Supplementary Note: Sequential swaps in a 90-residue minibinder against a DUF6197 family protein from Streptomyces

The target was a DUF6197 family protein from Streptomyces, and the sequence used may be one domain of it. Every structure and every outcome below was computed; nothing here was measured in an assay.

Target sequence: MTTVSPEQTASILTASADYIETHGWHQGSLRNPNGAVCAMGAITTIAPPDANRQTSAAERVALAALARYLDLKPEPGDTSPIAMNPGLLVSAWNDDAEDADQVITAMRHTAKDLLGGAQ

Starting binder sequence: MSLEERIDRLIERFARGEISPEEFVAELRRIFDSYPDLLEAVDEFGESIRRRFSDPAHRRALSRLQYVLYFWASDEITDDDLDEVLEELR

Folding the sequences together gives this model.
Amino acid sequence: MTTVSPEQTASILTASADYIETHGWHQGSLRNPNGAVCAMGAITTIAPPDANRQTSAAERVALAALARYLDLKPEPGDTSPIAMNPGLLVSAWNDDAEDADQVITAMRHTAKDLLGGAQ
Amino acid sequence: MSLEERIDRLIERFARGEISPEEFVAELRRIFDSYPDLLEAVDEFGESIRRRFSDPAHRRALSRLQYVLYFWASDEITDDDLDEVLEELR
Repeated sequence: MTTVSPEQTASILTASADYIETHGWHQGSLRNPNGAVCAMGAITTIAPPDANRQTSAAERVALAALARYLDLKPEPGDTSPIAMNPGLLVSAWNDDAEDADQVITAMRHTAKDLLGGAQ
Repeated sequence: MSLEERIDRLIERFARGEISPEEFVAELRRIFDSYPDLLEAVDEFGESIRRRFSDPAHRRALSRLQYVLYFWASDEITDDDLDEVLEELR
């Protein structure tokens, strides 16, 4: 059984923020040829899909935690089933962010919040 | 024709209305099957977006499609959901 703990989720988000800080921040796609990544791309790199091309539980939980911390909402009027997909919410938010610090800080604060609630 | 060129041409045909969303999905699945790795396939699609469509109006729509395709290829988004996204991109 694969249960993703708050500690594991926080570790992934912290590693993702460190990855962006080290390799560069990207908007518009998961990553560029130079290795810079968007928020989702960082998380996917840290917790990559399995051999069957399925997203890992670790990736899904980390994206959901970040989306929840940021209180991300679908665009007004969007009622599609995919409107609530955490990865799509995070990616849209990343592409509207003003700089890498906004993204890095959000990931680190989400991680800290998860660990503060681990009691 | 390179995989990059196949992706670029496919996107152009769809944007011109030369193929249906259903045909786009079918051809894209054939292209993605050419890659053993999901992230590699998504990287190639994203690189094509940056190289081929520098107009800001096109880049935003194609970036969203690229993110949707990641989840579609990993079976988290259904073919029906992808078709709906494609119809919205006109």

The starting minibinder was modelled with its third and fourth helices, and the loop after them, against the target. Tyr67, Tyr70 and Phe71 on binder helix 4 formed the centre. Tyr67 lay over target Ser29, Leu30 and Ser91 and hydrogen-bonded to Asp95. Tyr70 reached target Met40, Thr44 and Glu59, and Phe71 sat among target Met40, Asn85, Gly87 and Leu88. Around this centre were polar and charged contacts: binder Asp43 with target Arg31, binder Arg60 with target Asp96, binder Glu76 with target Arg60 and Thr55, and binder Ser63 with the backbone of target Gly28. Binder Arg50 hydrogen-bonded to target His26 and Ser29. At the edge, binder Ile77 and Asp81 touched target Ile82.

Each round tested one or more swaps on the best design so far, called the baseline. A swap was carried forward only if the new design was predicted to bind better.

Round 1. Entry for the I77L variant: predicted to be an improved binder, by a clear margin, so Leu77 joined the baseline. Position 77 lies in the binder loop between helices 4 and 5. Ile77 had rested against target Ile82; Leu77 kept that contact and added target Pro81. The two side chains are equally greasy and equal in size but branch differently, so the gain probably came from a better fit to this small nonpolar patch.

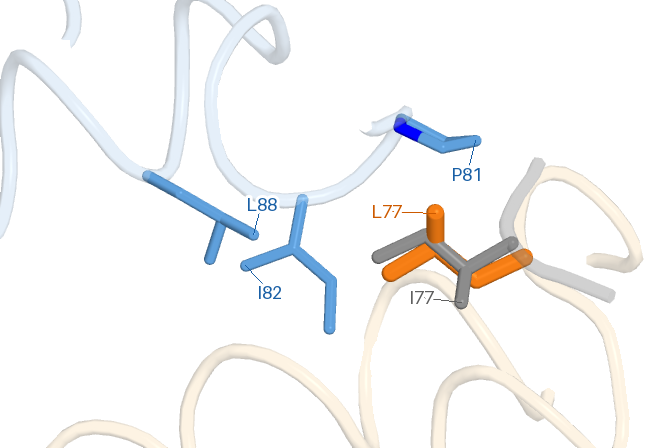
Close-up of I77L, with the old side chain in gray, the new one in orange and target residues Pro81, Ile82 and Leu88 in blue. Only one of the repeated predictions is pictured each time, with dashes for its possible hydrogen bonds; some don't hold up in repeat predictions, and the text doesn't count them.

Round 2. Computed E84M against the baseline: the predicted outcome was negative for binding, and Glu84 stayed. This residue is on binder helix 5, where Glu84 had only grazed target Ile82. Met84 made fuller contact with target Ser80 and Ile82, yet binder Leu77 lost target Pro81, and binder Tyr67 lost a hydrogen bond to the backbone of target Gly28. The extra nonpolar contact at the rim probably did not repay those losses.

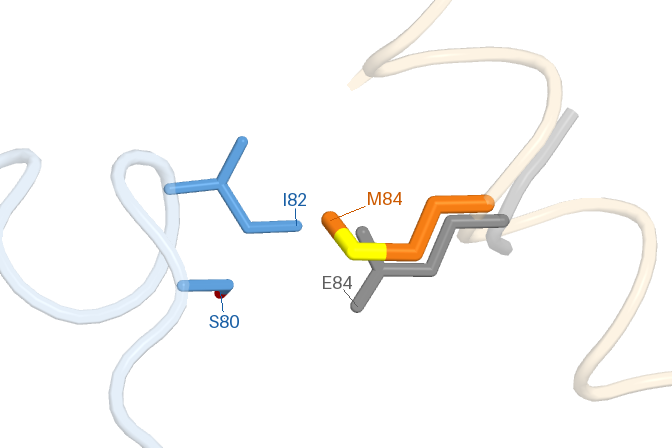
Close-up of E84M beside target residues Ser80 and Ile82.

Round 3. For the variant carrying A73M and E76D, predicted affinity was decreased relative to the baseline, which was kept. Residue 73, near the end of binder helix 4, touched target Arg53 only lightly before and after. In the following loop, Glu76 had hydrogen-bonded to target Thr55 and formed a salt bridge with target Arg60. Asp76 kept the Thr55 contacts but lost the salt bridge, plausibly because its side chain is shorter. The swaps were made together, so the loss cannot be assigned to either.

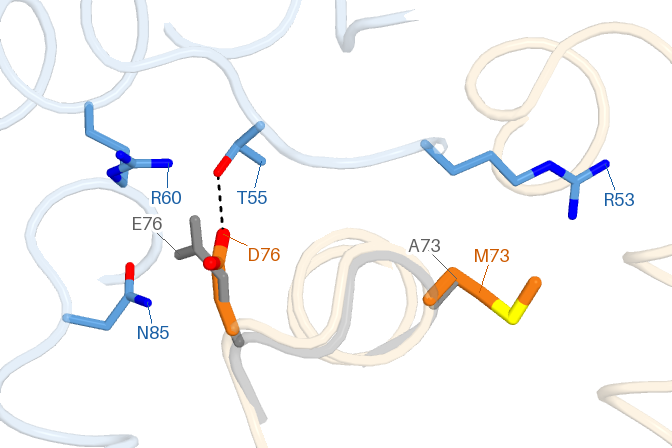
Close-up of E76D and A73M with target residues Arg53, Thr55, Arg60 and Asn85.

Round 4. What R30E together with F71D was predicted to do to binding was weaken it, and severely; neither was kept. Residue 30, on binder helix 2, had no steady contact with the target in either form. Phe71, on helix 4, had packed against target Met40, Thr55, Asn85, Gly87 and Leu88. Asp71 lost all of that and placed a negative charge near target Glu59, also negative. Trading a large aromatic ring for a small acid in this pocket is the likelier source of the damage, although R30E was not tested alone.

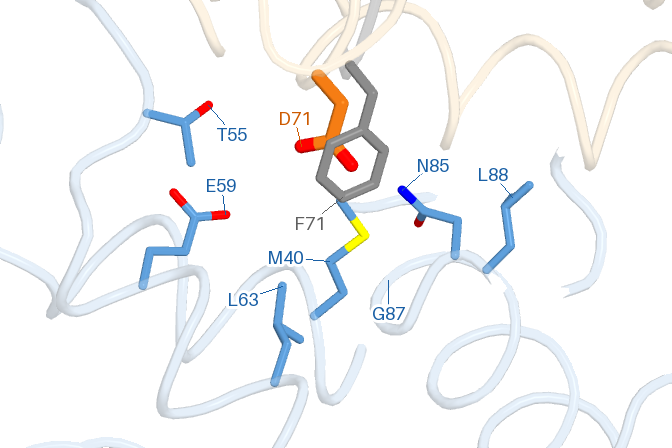
Close-up of F71D with target residues Met40, Thr55, Glu59, Leu63, Asn85, Gly87 and Leu88.

Round 5. As far as binding the target went, F32Y with D81N was predicted to be strongly detrimental, and the baseline stood. In the baseline, the backbone of binder Phe32, on helix 2, hydrogen-bonded to target Arg53, while Asp81, on helix 5, lay against target Ile82. The model did not place either new side chain reliably. The contacts therefore give no explanation, and the two swaps cannot be separated.

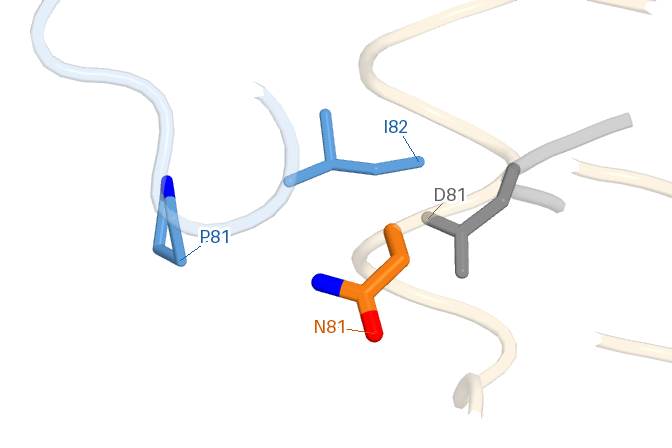
Close-up of D81N beside target residues Pro81 and Ile82.

Round 6. L38V with T78S left the binder's predicted hold on the target tighter than the baseline's, by a clear margin, and both swaps were carried forward. Leu38, on binder helix 3, had packed on target Pro49; the smaller Val38 only brushed target Arg53. Residue 78, in the loop before helix 5, had no steady target contact as Thr or as Ser. Elsewhere, binder Asp81 gained target Pro81, while binder Gln66 and Tyr70 lost contacts with target Ser29 and Pro49. These changes do not account for the gain, and neither swap can claim it.

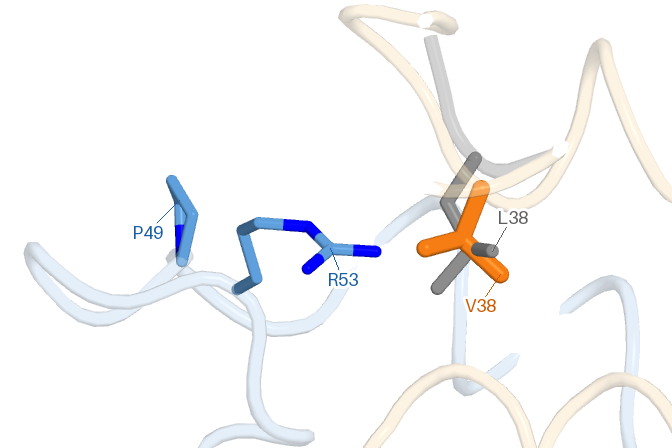
Close-up of L38V with target residues Pro49 and Arg53.

Round 7. Entry for the variant with Y70N and L77M: predicted to be a badly impaired binder, and not adopted. Tyr70, on binder helix 4, had spanned target Leu30, Met40, Thr44 and Thr55 and hydrogen-bonded to Glu59. Asn70 kept the hydrogen bond but reached only Leu30 and Met40. In the loop, Met77 exchanged target Pro81 for Asn85 while staying on Ile82. Losing the broad aromatic surface of Tyr70 probably cost the most, though the swaps were not tested apart.

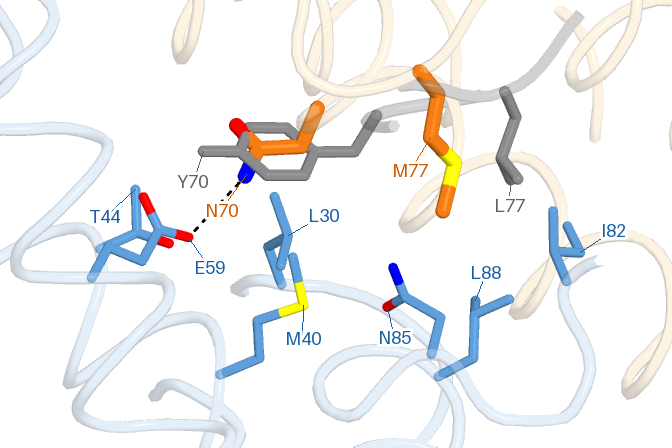
Close-up of Y70N and L77M with target residues Leu30, Met40, Thr44, Glu59, Ile82, Asn85 and Leu88.

Round 8. Computed S63R with F71Y against the baseline: the predicted outcome was strongly negative for binding, so Ser63 and Phe71 remained. Both residues are on binder helix 4. Ser63 had hydrogen-bonded to the backbone of target Gly28. Arg63 gave that up for salt bridges with target Asp95 and Asp96, while binder Arg60 lost its own bridge to Asp96. Tyr71 kept every target contact Phe71 had made. One plausible reading is that the added positive charge largely replaced an existing charge pair, but the pairing leaves the effect of F71Y unknown.

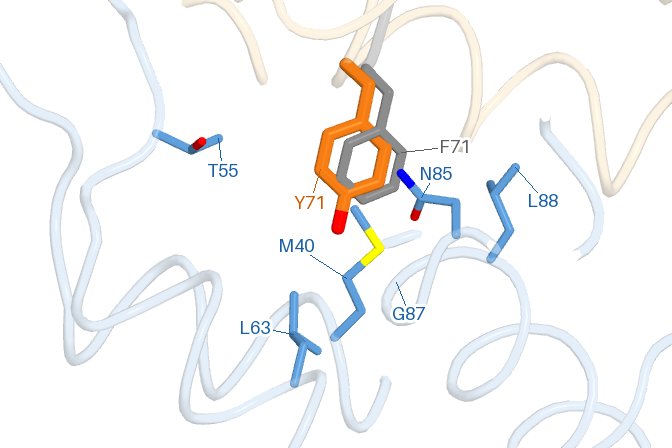
Close-up of F71Y with target residues Met40, Thr55, Leu63, Asn85, Gly87 and Leu88.

Round 9. For the variant Q66K, predicted affinity was greatly decreased relative to the baseline, which was retained. Gln66, on binder helix 4, had lightly touched target Gly28 and Ser29, and Lys66 packed more fully on Ser29. Other contacts fell away: binder Arg50 lost its hydrogen bond to the backbone of target Gly28, and binder Leu77 and Asp81 both lost target Pro81. The swap was made alone, so the predicted harm belongs to it, but the local contacts do not show why it was so large.

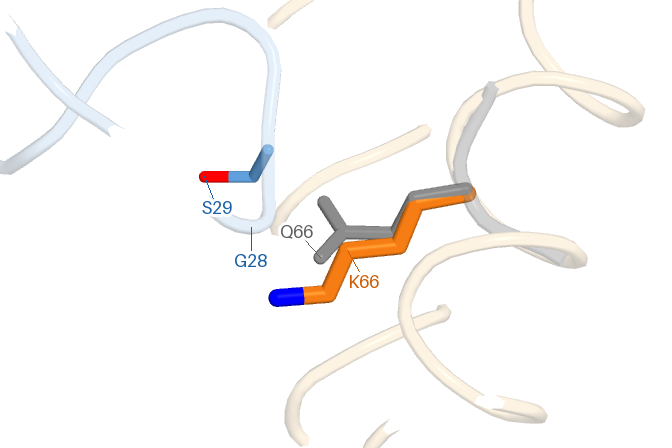
Close-up of Q66K with target residues Gly28 and Ser29.

Round 10. What Y67R was predicted to do to binding was weaken it, and Tyr67 stayed. In the middle of binder helix 4, Tyr67 had packed on target Ser29, Leu30, Ser91 and Asp95, with hydrogen bonds to Asp95 and to the backbone of Ser29. Arg67 preserved much of this and turned the Asp95 contact into a salt bridge. Even so, binder Arg50 lost its hydrogen bond to target Gly28. The missing aromatic ring is a reasonable explanation, since the polar partners were largely kept.

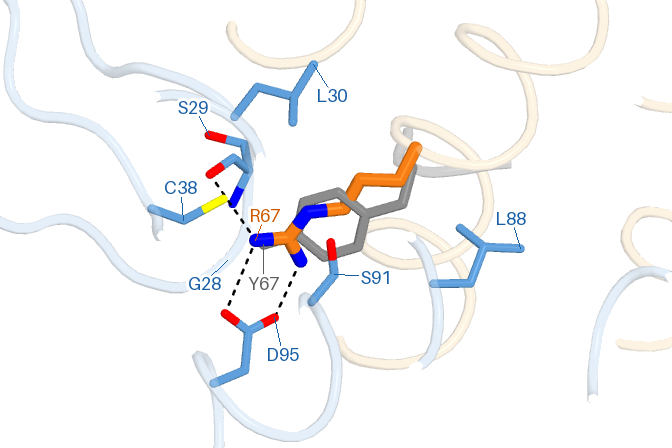
Close-up of Y67R with target residues Gly28, Ser29, Leu30, Cys38, Leu88, Ser91 and Asp95.

Round 11. As far as binding the target went, F32L with D33H was predicted to be detrimental, and neither swap was kept. Both positions are on binder helix 2, facing target Arg53. Phe32 had only grazed that arginine, whereas the backbone of Leu32 hydrogen-bonded to it. Asp33 had formed a salt bridge with Arg53, and His33 merely touched it. Losing the negative charge opposite an arginine probably hurt, but the contribution of F32L was not isolated.

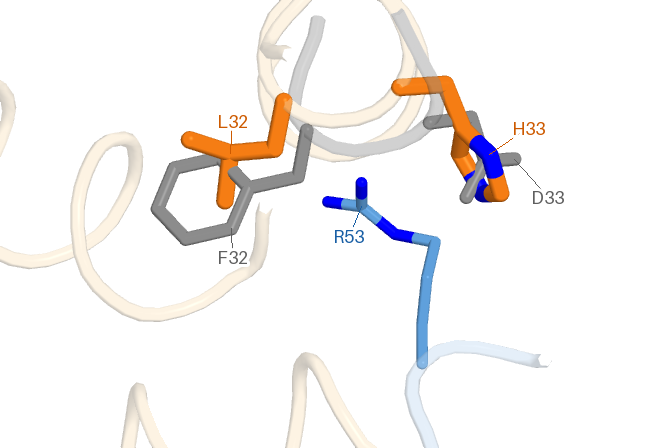
Close-up of F32L and D33H beside target residue Arg53.

Round 12. Q66K with E76G left the binder's predicted hold on the target much looser than the baseline's, and the baseline was unchanged. Gln66 had made slight contact with target Gly28 and Ser29 from helix 4. Glu76, in the loop, had hydrogen-bonded to target Thr55 and paired with target Arg60. The model settled on no dependable position for Lys66 or Gly76. Glycine has no side chain to replace the lost acid, but Q66K had already been predicted to be very harmful alone, so the cost of E76G remains uncertain.

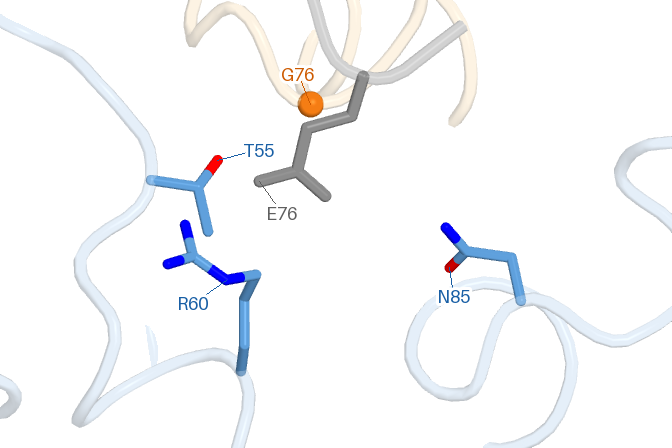
Close-up of E76G with target residues Thr55, Arg60 and Asn85.

Round 13. Entry for the L39M variant: predicted to be an equivalent binder, so Leu39 was retained. This residue, on binder helix 3, had packed on target Arg31 and Thr44. Met39 kept both and added target Leu30. Leucine and methionine are both nonpolar and similar in size, which probably explains why the exchange was tolerated.

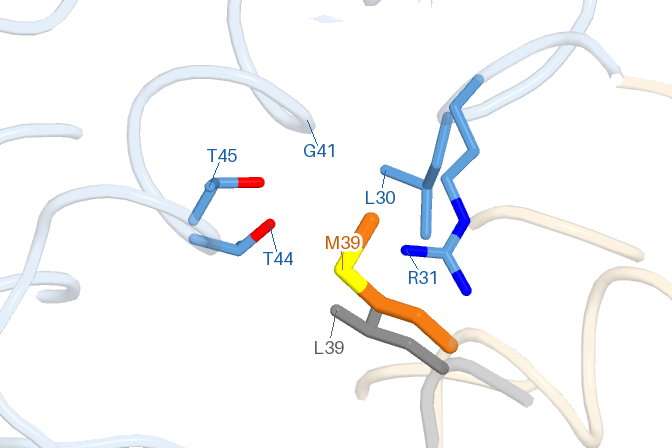
Close-up of L39M with target residues Leu30, Arg31, Gly41, Thr44 and Thr45.

Round 14. Computed Y67K against the baseline: the predicted outcome was strongly negative for binding, and Tyr67 again stayed. Lys67 packed on target Leu30, Met40, Leu88 and Ser91 but lost both of the tyrosine's hydrogen bonds, to Asp95 and to the backbone of Ser29. Binder Ser63 picked up a hydrogen bond to Asp95, while binder Arg50 lost the one to target Gly28. Lysine has no aromatic ring, and here it did not recover the polar contacts either, which probably explains the loss.

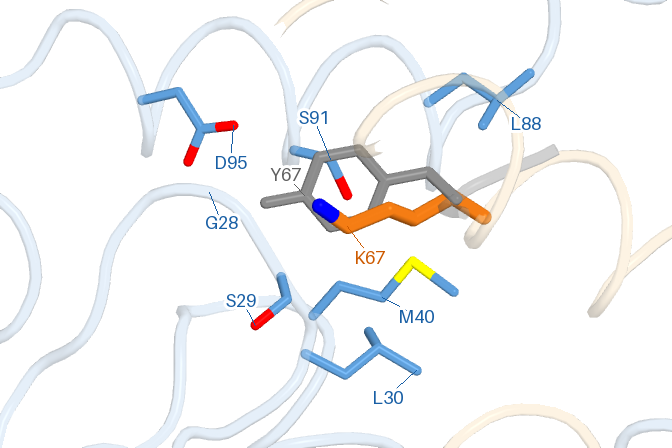
Close-up of Y67K with target residues Gly28, Ser29, Leu30, Met40, Leu88, Ser91 and Asp95.

Round 15. For the variant R50T, predicted affinity was greatly decreased relative to the baseline, and Arg50 was kept. Near the end of binder helix 3, Arg50 had hydrogen-bonded to the backbone of target Gly28. Thr50 hydrogen-bonded to target Ser29 instead, and binder Leu39 lost its contacts with target Arg31 and Thr44. Threonine is much shorter and carries no charge, so it was probably a poor substitute for the long arginine.

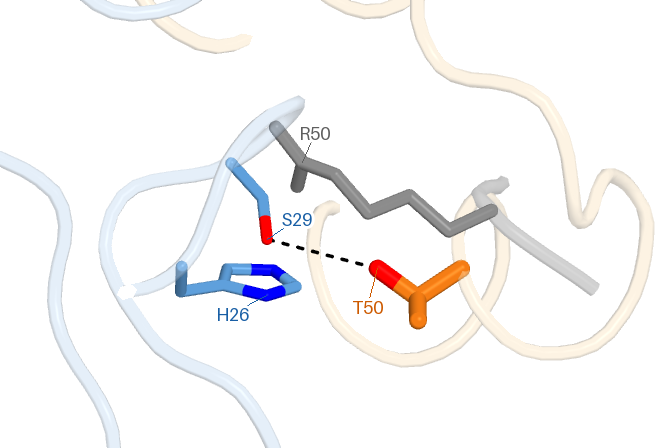
Close-up of R50T with target residues His26 and Ser29, the old binder laid onto the new pose.

Round 16. What Y67D was predicted to do to binding was weaken it drastically, and the baseline held. Asp67 hydrogen-bonded to target Ser91 and touched Met40, but it lost the tyrosine's contacts with target Ser29, Leu30 and Asp95. A small acid offers no aromatic surface, and its negative charge is a likely mismatch beside target Asp95.

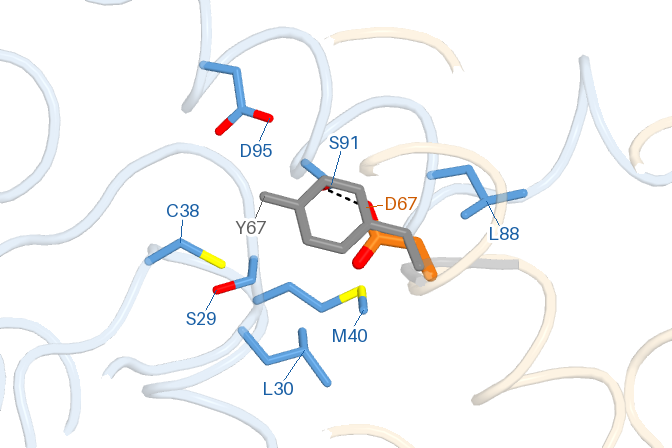
Close-up of Y67D with target residues Ser29, Leu30, Cys38, Met40, Leu88, Ser91 and Asp95.

Round 17. As far as binding the target went, F71E with L77T was predicted to be severely detrimental, and neither was adopted. On helix 4, Glu71 kept target Met40 and Leu88 and formed a salt bridge with target Arg60, but lost Thr55, Asn85 and Gly87. In the loop, Thr77 kept target Ile82 and lost Pro81. Both swaps replaced nonpolar side chains with more polar ones at nonpolar contacts, a probable cause of the loss, though their shares cannot be divided.

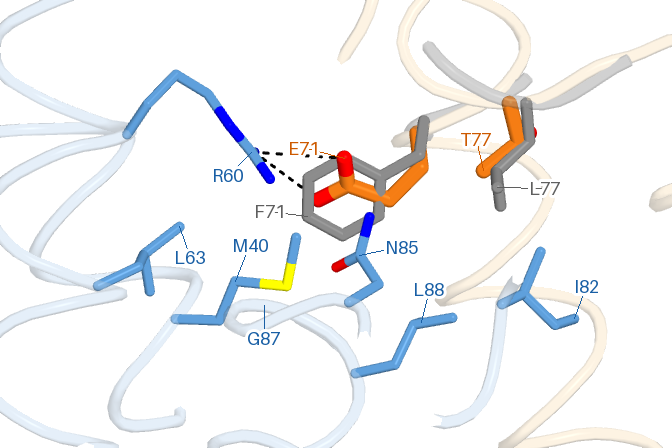
Close-up of F71E and L77T with target residues Met40, Arg60, Leu63, Ile82, Asn85, Gly87 and Leu88.

Round 18. D75Y left the binder's predicted hold on the target about as it was, and Asp75 was retained. At the start of the loop after helix 4, Asp75 had barely met target Gln54, and Tyr75 found no steady partner. With so little contact in either form, a small effect is unsurprising.

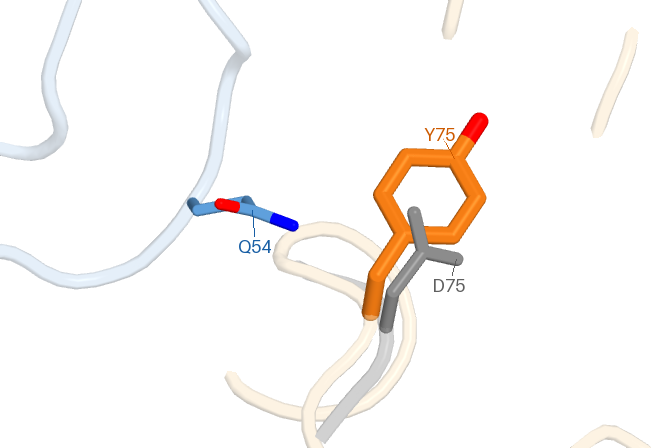
Close-up of D75Y beside target residue Gln54.

The best design overall was therefore the one from round 6, carrying I77L, L38V and T78S. It was predicted to bind far better than the starting design, with a confidently modelled interface.

Final binder sequence: MSLEERIDRLIERFARGEISPEEFVAELRRIFDSYPDVLEAVDEFGESIRRRFSDPAHRRALSRLQYVLYFWASDELSDDDLDEVLEELR

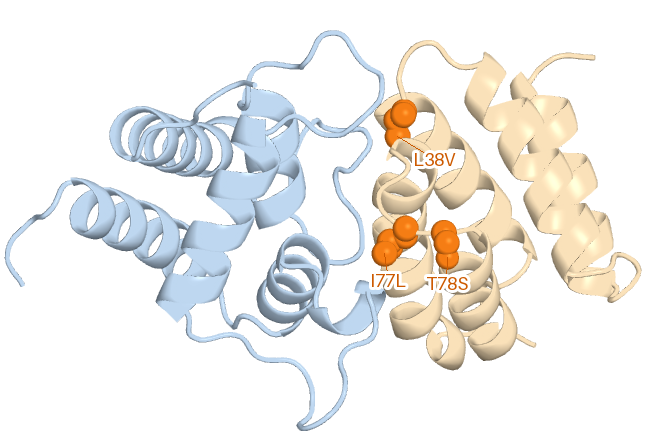
The whole final complex, with the target in pale blue, the binder in pale orange and the side chains that differ from the start as orange spheres.

What this target wants from a binder

The predictions favored an aromatic core on helix 4. Position 67 gave the firmest evidence: Arg, Lys and Asp, each tried alone, were all predicted to be worse than Tyr, even when Arg kept a charge pair with target Asp95. Tyr70 and Phe71 also appeared important, a large aromatic side chain suiting the pocket around target Met40, Thr44 and Leu88. Their replacements always came with another swap, however, and whether Tyr could serve at 71 is unresolved.

Around that core, the predictions favored a long arginine at position 50, near target Gly28, and glutamine rather than lysine at 66. Ser63, paired with the Gly28 backbone, was best left alone, on the evidence of one combined round. Acids at 33 and 76 suited target Arg53 and Arg60, again with the doubt that comes from paired swaps.

At the loop, a nonpolar side chain suited position 77, with Leu predicted to be better than Ile against target Pro81 and Ile82. Position 39 accepted Leu or Met, and position 75 appeared indifferent. Val38 and Ser78 came as a helpful pair whose benefit the contacts did not explain.

The main things to avoid were charged replacements in the aromatic core, acids near target Glu59 or Asp95, and the assumption that a new contact means a better binder. Met84, Lys66 and Arg63 all gained contacts in designs that were predicted to bind worse.